# Fitting a nanobody to a small greasy patch ringed with charge

A protein surface built from alanine, valine and leucine offers little to grip. The site on this target, a heavy metal transporter (possibly just one domain of it), has such residues along two helices, with charged side chains around them. A binder has to cover the shallow nonpolar middle while accommodating both positive and negative charges at the rim.

The target sequence: MVVLDVSGIGCGSCVGKITRAIQALDDNATVSVDRSTGKVSVESSENAEQLRKAVEAVGFPSKISH

The starting binder, a 121-residue nanobody: QVQLVESGGGLVQAGGSLRLSCAASGRTFKIIMMGWFRQAPGKEREFVAVVYGNIDGTDYAHSVKGRFTISRDNAKNTVYLQMNSLKPEDTAVYYCAVLLLEGGRVTETYWGQGTQVTVSS

Folding the sequences together gives this model.
């Protein structure tokens, strides 16, 4: 499981956008977004860096959480 | 390497329409997503629209929903942005952005050189 710290999650439509960006990379991915903390949890065959790039590509700067 | 060729910008009166195009060419690649960002003078670059490669779906910035339509032609690896009901606030340099798989790896985001859109009253 990969956790991303995502900036700028301010609305409900942001959750869908982040989810779709990750699923565009891995259509079997499971995505959970915690809007209160900005944490995005991903179960995917893709590594953390690739998931981070997909989220950034739709306008959400992010970092890999440890 | 992938090259992006943007076209379709220009000067238009408020209420008018423009269609932007961005063609991706280069070595063999699989497109994850293609989209558009814009940057007005003195502002941060902002997301406009995206179309996804592996799933049906598009996303838009709230400010352009209902006025702009993104589409793609998979045979040409080209994304289009149809911009209707243009407002002076849409004036910006519009950048094509592409995220790809090359050799099984997600690339850095590729950016076009930008095309100017100017909407006058």
């Amino acid at each position: 499981m990969v956790v991303l710290d995502v900036s700028g999650i301010g609305c409900g439509s942001c959750v869908g956008k982040i989810t779709r960006a990750i699923q565009a990379l891995d259509d079997n991915a499971t995505v959970s977004v915690d809007r209160s903390t900005g944490k995005v949890s991903v179960e995917s065959s893709e590594n953390a860096e690739q998931l981070r790039k997909a989220v950034e590509a739709v306008g959400f700067p992010s970092k890999i959480s440890h | 390497q992938v090259q992006l060729v943007e076209s379709g910008g220009g000067l238009v009166q408020a209420g008018g329409s423009l269609r932007l195009s961005c063609a991706a060419s280069g070595r063999t690649f699989k497109i994850i997503m293609m989209g558009w960002f814009r940057q007005a003078p003195g502002k941060e670059r902002e997301f406009v629209a995206v179309v996804y490669g592996n799933i049906d779906g598009t996303d838009y910035a709230h400010s352009v929903k209902g006025r702009f339509t993104i589409s793609r032609d998979n045979a040409k690896n080209t994304v289009y942005l149809q911009m209707n009901s243009l407002k002076p606030e849409d004036t910006a340099v519009y950048y094509c952005a592409v995220l790809l798989l090359e050799g099984g790896r997600v690339t850095e985001t590729y950016w076009g050189q930008g095309t100017q859109v100017t909407v006058s009253s």

Both chains are numbered sequentially, with no antibody numbering scheme. All structures and binding effects here are computational predictions, not experimental measurements. Each variant is built on, and compared with, the best design so far.

## I55→L/L100→A

Binder I55, in CDR2, rests against target R20, while L100 in CDR3 has no lasting contact. With I55→L/L100→A applied, predicted binding stays about flat.

Neither new residue holds on to the target, and binder M33 and N54 lose contact with target A57 and A24, respectively. Those contacts seem to matter little here. The starting design stays.

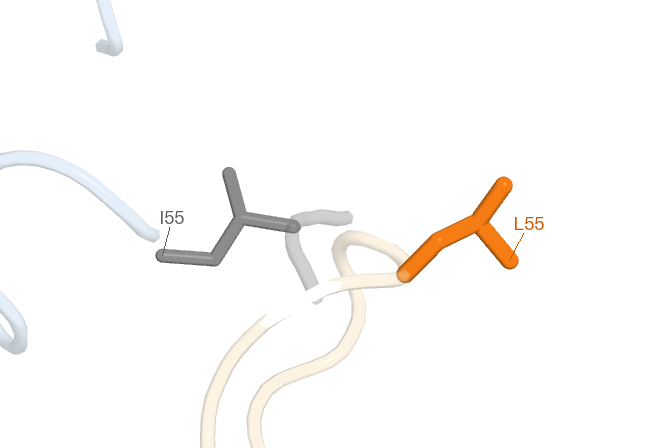
I55→L, with the old binder laid onto the new pose and no target residue near enough to draw; close-ups show old side chains in gray, new ones in orange and target residues in blue. Each close-up shows one of several predicted models, with close polar atoms joined by dashes; the discussion ignores those that don't recur across predictions.

## N54→W/D59→Y/R105→F

Binder N54 hydrogen-bonds to the backbone of target A24, D59 lies against target K17 and forms a salt bridge with R20, and R105 grazes target Q50. Of the two, the starting design and this variant, the better predicted binder is the starting design, by far.

The variant has no reliable modelled position on the target. Replacing three polar residues with aromatic rings may sacrifice polar pairings while adding awkward bulk.

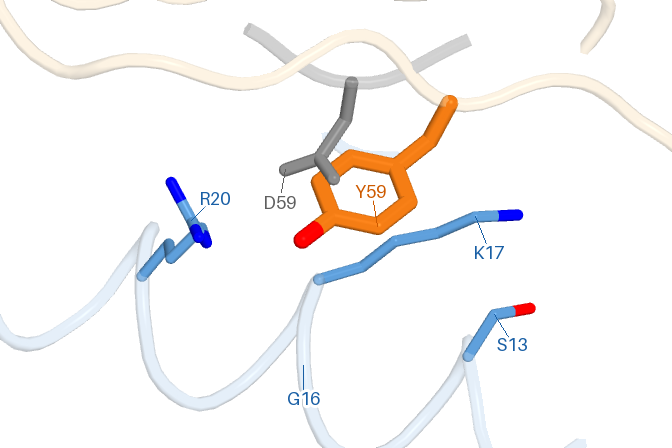
D59→Y, with target S13, G16, K17 and R20.

## L101→R/R105→E

In the binder's CDR3, L101 only brushes target L25, and R105 brushes Q50. Mutant L101→R/R105→E has greatly enhanced predicted binding.

R101 forms a salt bridge with target E46, while E105 still just skims Q50. Binder E108 also gains a salt bridge with target R52. Better charge matching at the rim is the likely reason, though the two mutations are not tested separately. Both are carried forward.

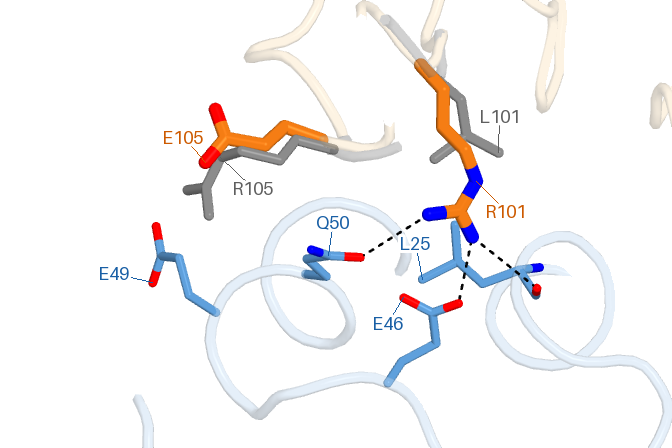
L101→R/R105→E, with target L25, E46, E49 and Q50.

## M33→F/Y52→S/T58→D

Binder M33 sits on target A21 and A54, Y52 covers R20, A21 and A24, and T58 lightly touches R20. Here is the call for this variant: predicted binding is sharply down.

F33 reaches target A21, A24 and V58, but S52 and D58 make no steady contact. Serine is probably too short to replace the cover that the tyrosine ring provides.

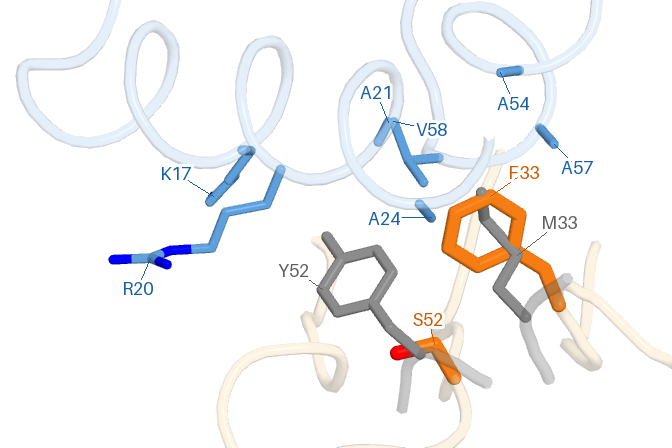
M33→F/Y52→S, with target K17, R20, A21, A24, A54, A57 and V58.

## K30→R/M33→I/R101→L

Binder K30 is out of contact, M33 lies against target A21 and A54, and R101 pairs with E46. If these mutations are applied, binding is predicted to fall steeply.

R30 stays clear of the target, and I33 keeps the methionine's contacts while adding V58. L101 loses the link to target E46, and the bridge from binder E108 to target R52 goes too. The lost ion pairs are the likeliest cause.

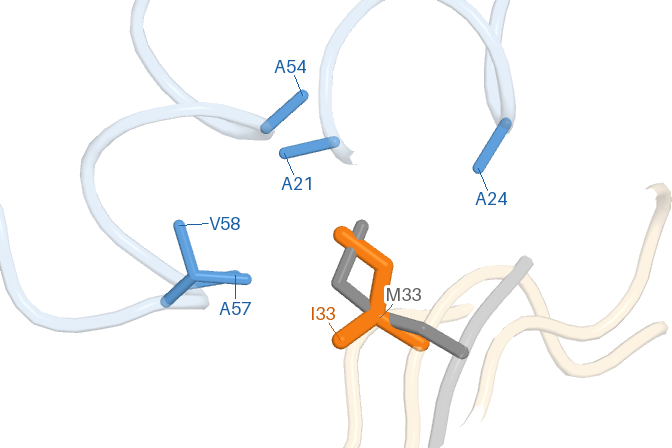
M33→I, with target A21, A24, A54, A57 and V58.

## M33→W/V50→Y/D59→W

Binder M33 and V50 meet the nonpolar middle, M33 at target A21 and A54 and V50 at V58, while D59 engages K17 and R20. Between this variant and the best design so far, the prediction strongly favors the existing design.

No dependable complex emerges. A shallow patch probably has no room for so many large rings, and tryptophan cannot replace the aspartate's charge.

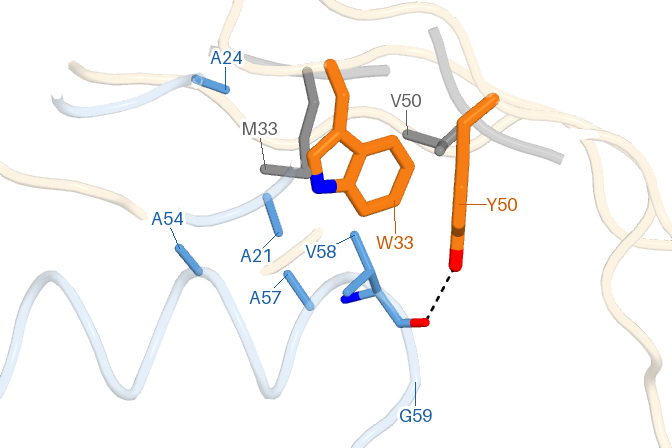
M33→W/V50→Y, with target A21, A24, A54, A57, V58 and G59.

## D59→Y/R101→W/G104→N

Binder D59 and R101 form salt bridges with target R20 and E46, respectively, and G104 just reaches Q50. In this mutant, predicted binding is greatly diminished.

The nanobody docks differently, with Y59 against target Q50, W101 on V58, and N104 making a backbone hydrogen bond with K17. The two salt bridges may have been helping to set its orientation.

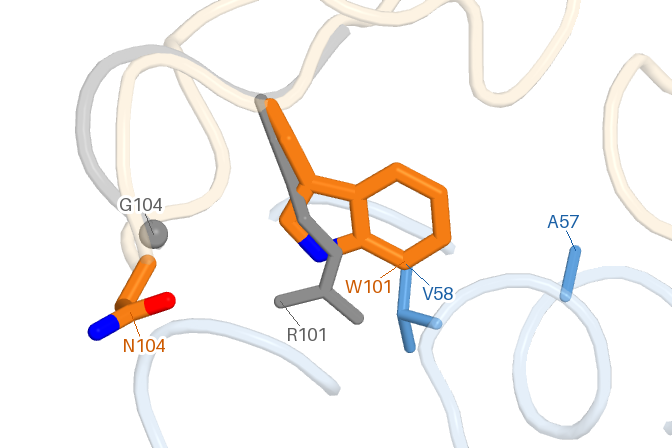
R101→W/G104→N, with the old binder laid onto the new pose, and target A57 and V58.

## Y52→W/G104→R/T107→L

Binder Y52 spans target R20, A21 and A24, while G104 and T107 graze Q50 and K53, respectively. The call for this variant: predicted binding is down.

W52 contacts target R20, A21 and V58, R104 makes a backbone hydrogen bond with Q50, and L107 remains marginal. Binder M33 slips off target A21 and A54 toward A57, which suggests that the larger ring disturbs the neighboring fit.

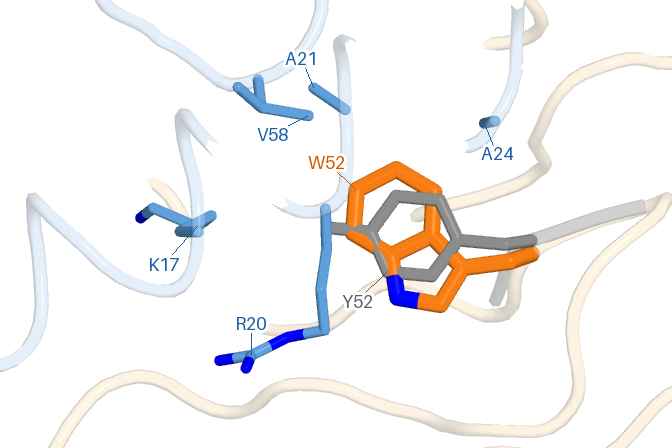
Y52→W, with target K17, R20, A21, A24 and V58.

## M33→I/G53→I/I55→L

Binder M33 touches target A21 and A54, G53 has no steady partner, and I55 now only skims R20. With these mutations applied, binding is expected to go up.

I33 settles on target A21, A24 and V58, L55 lies along R20, Q23 and A24, and I53 makes no lasting contact. Fuller nonpolar coverage of that helix is a plausible explanation. M33→I and I55→L each appeared earlier in variants that brought no gain, so context seems to matter and neither earns sole credit. All three mutations are kept.

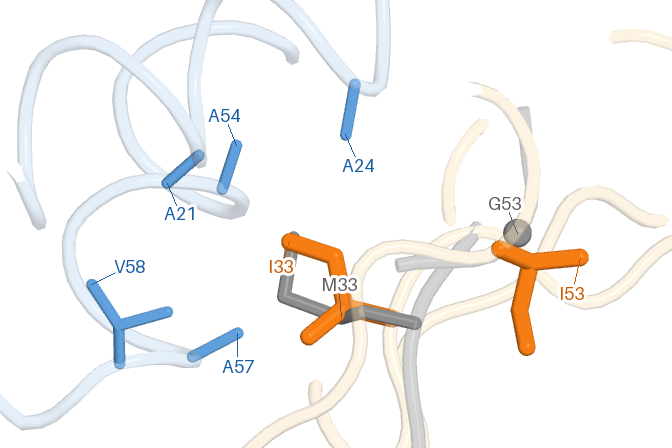
M33→I/G53→I, with target A21, A24, A54, A57 and V58.

## Y52→F/T107→S/E108→F

Binder Y52 now hydrogen-bonds to the backbone of target K17, as well as covering R20, A21, A24 and V58. T107 brushes target K53, and E108 touches K53 and pairs with R52, despite the nearby acids E49 and E56. Of the two, the best design so far and this variant, the former is the better predicted binder.

F52 keeps the ring contacts but has no hydroxyl for the hydrogen bond. S107 loses touch, and F108 trades the salt bridge for contact with target E56 and A57. Either lost polar interaction could explain the decline.

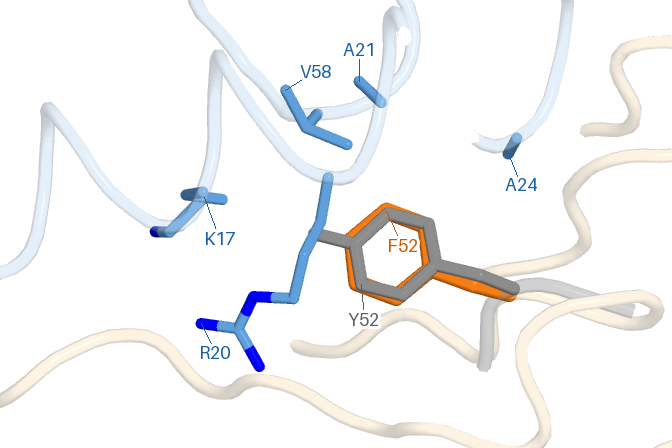
Y52→F, with target K17, R20, A21, A24 and V58.

## Y52→N/L99→F

Binder Y52 covers the target helix bearing K17 and A21, while L99 sits against K53, A54 and A57 on the other helix. Mutant Y52→N/L99→F shows much weaker predicted binding.

Its placement is too uncertain to read contacts from. Asparagine may leave a gap over one helix while phenylalanine crowds the other.

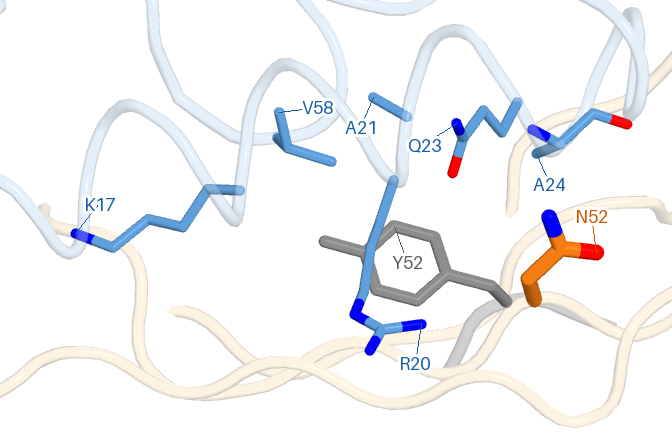
Y52→N, with target K17, R20, A21, Q23, A24 and V58.

## N54→F/L55→E/D59→W

Binder N54 now only grazes target A24, L55 lies along R20, Q23 and A24, and D59 pairs with R20. Here the call is that predicted binding is far down.

The pose shifts. F54 stays marginal, E55 takes over the salt bridge to target R20, and W59 contacts K17, V58 and F60, with a hydrogen bond to the V58 backbone. These gains apparently cannot offset the displacement, in which both position 55 and I33 of the binder leave target A24.

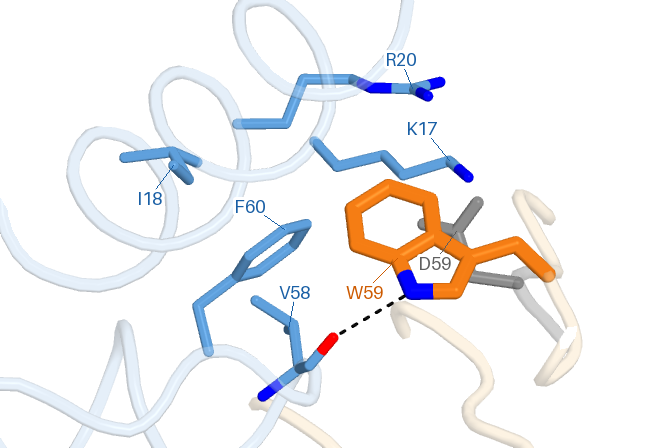
D59→W, with the old binder laid onto the new pose, and target K17, I18, R20, V58 and F60.

## I32→Y/R101→L/V106→Y

Binder I32 rests on target A24 and L25, and R101 pairs with E46. V106 nestles against target L25, Q50 and K53, making a backbone hydrogen bond with K53. If this set is applied, predicted binding drops sharply.

Y32 keeps only target L25, and neither L101 nor Y106 holds a contact. The salt bridge is gone again, and tyrosine seems too large for the valine's niche.

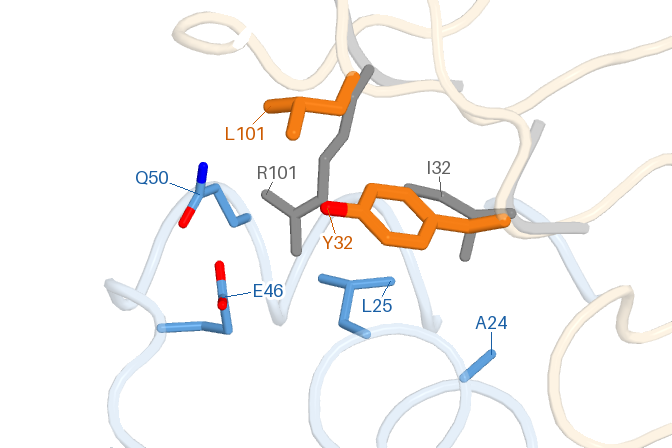
I32→Y/R101→L, with target A24, L25, E46 and Q50.

## I33→A/R101→L

Binder I33 covers target A21, A24 and V58, and R101 reaches E46. Of this variant and the best design so far, the existing design is predicted to bind far better.

The variant finds no convincing pose. Alanine probably leaves the nonpolar middle underfilled, just as leucine removes a charged anchor at the rim.

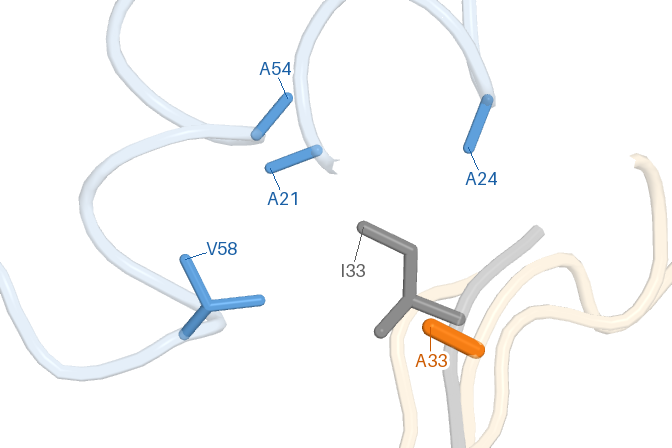
I33→A, with target A21, A24, A54 and V58.

## I31→P/N54→K/G57→A

Binder I31 and G57 have no steady target contacts, and N54 lightly touches target A24. In mutant I31→P/N54→K/G57→A, predicted binding is enhanced.

K54 hydrogen-bonds to the backbone of target L25 and lies against D27, an acidic neighbor that should suit lysine. The new alanine grazes target R20, and P31 stays out of contact. Lysine offers the most visible explanation, although proline and alanine might also stiffen their loops. All three are carried forward.

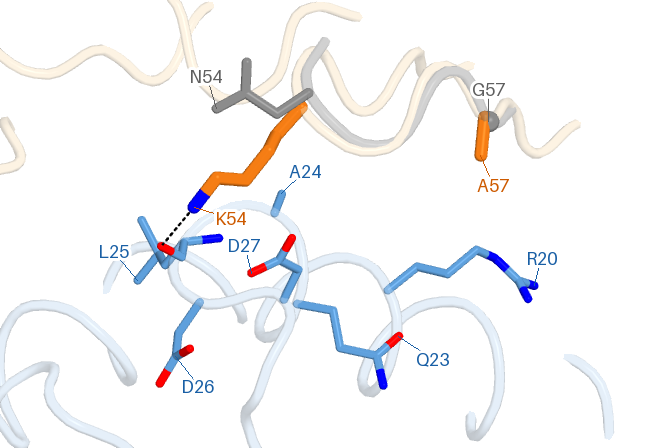
N54→K/G57→A, with target R20, Q23, A24, L25, D26 and D27.

## I33→N/Y52→G/G104→L

Binder I33 and Y52 share target A21 and A24, with I33 also on V58 and Y52 also engaging K17 and R20. G104 skims target Q50. The call: predicted binding is down by a wide margin.

No trustworthy arrangement is found. Putting a polar amide at position 33 and removing the ring at 52 probably dismantles the nonpolar core of the interface.

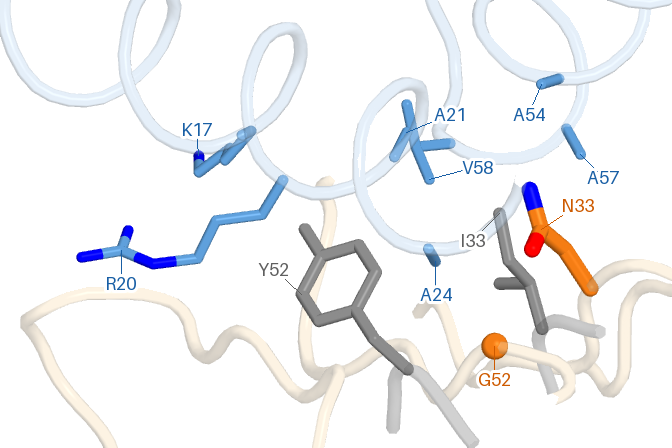
I33→N/Y52→G, with target K17, R20, A21, A24, A54, A57 and V58.

## Y52→E/L99→G/R101→E

Binder Y52 and L99 each cover one target helix, and R101 pairs with target E46. With these mutations applied, binding is expected to fall a long way.

The modelled complex is again unreliable. Both helices would lose nonpolar cover, and E101 would present a like charge to target E46.

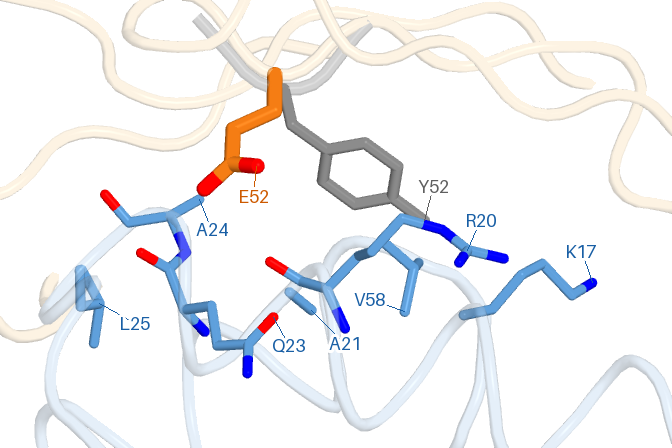
Y52→E, with the variant laid onto the earlier design's pose, and target K17, R20, A21, Q23, A24, L25 and V58.

## Y52→L/K54→P/D59→E

Binder Y52 engages target K17, R20, A21 and A24, K54 meets L25 and D27, and D59 pairs with R20. Of the two, the best design so far and this variant, the much better predicted binder is the existing design.

E59 preserves the salt bridge, but L52 keeps only target R20, and P54 touches A24 without the lysine's hydrogen bond. Binder I33 moves from target A21, A24 and V58 to A54 and A57. The mutations at 52 and 54 look like the more probable causes.

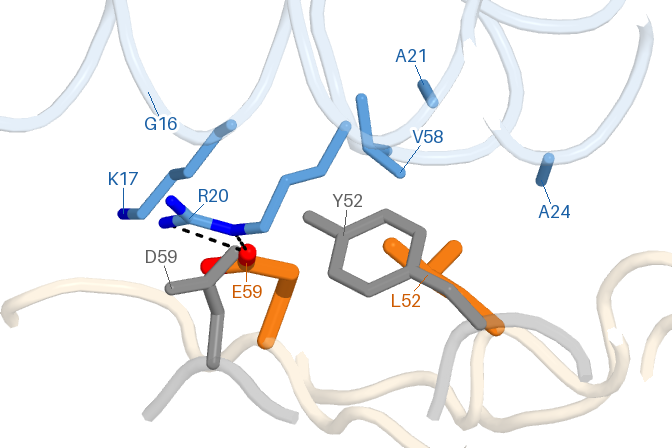
Y52→L/D59→E, with target G16, K17, R20, A21, A24 and V58.

## What this target wants

The best design overall carries I31→P/M33→I/G53→I/N54→K/I55→L/G57→A/L101→R/R105→E. It is predicted to bind far better than the start, and its interface is modelled with confidence.

Its sequence: QVQLVESGGGLVQAGGSLRLSCAASGRTFKPIIMGWFRQAPGKEREFVAVVYIKLDATDYAHSVKGRFTISRDNAKNTVYLQMNSLKPEDTAVYYCAVLLREGGEVTETYWGQGTQVTVSS

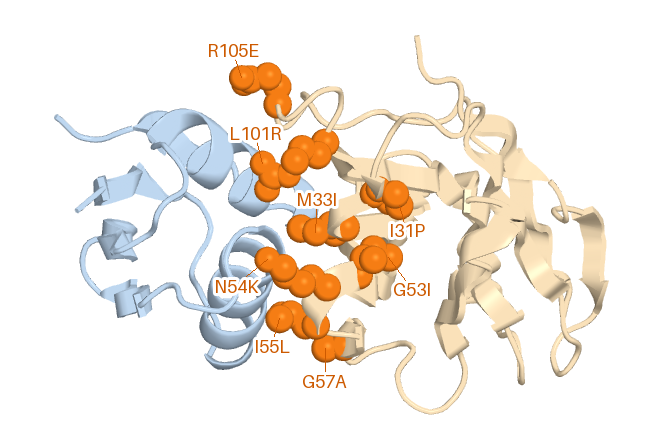
The whole final complex, with the target in pale blue, the binder in pale orange and side chains that differ from the start as orange spheres.

The predictions favor medium-sized aliphatic side chains over the target's nonpolar middle: binder I32, I33 and L55 around target A21, A24 and L25, and binder L99 and V106 along the helix bearing K53. Framework F37 and F47 extend the cover to target V58, G59 and K17. At binder position 52 they favor tyrosine, which supplies both a ring and a hydrogen bond to the target's K17 backbone. Every variant that replaced it fared worse.

At the rim, they favor matched polar partners: binder R101 for target E46, an acid at binder 59 for target R20, binder E108 for target R52, and binder K54 by the target loop that follows L25.

They disfavor swapping those charges for greasy side chains, making position 33 tiny or polar, and crowding the shallow patch with extra aromatic rings. Because the mutations always came in groups, these preferences describe patterns across variants, and the share owed to any single residue remains uncertain.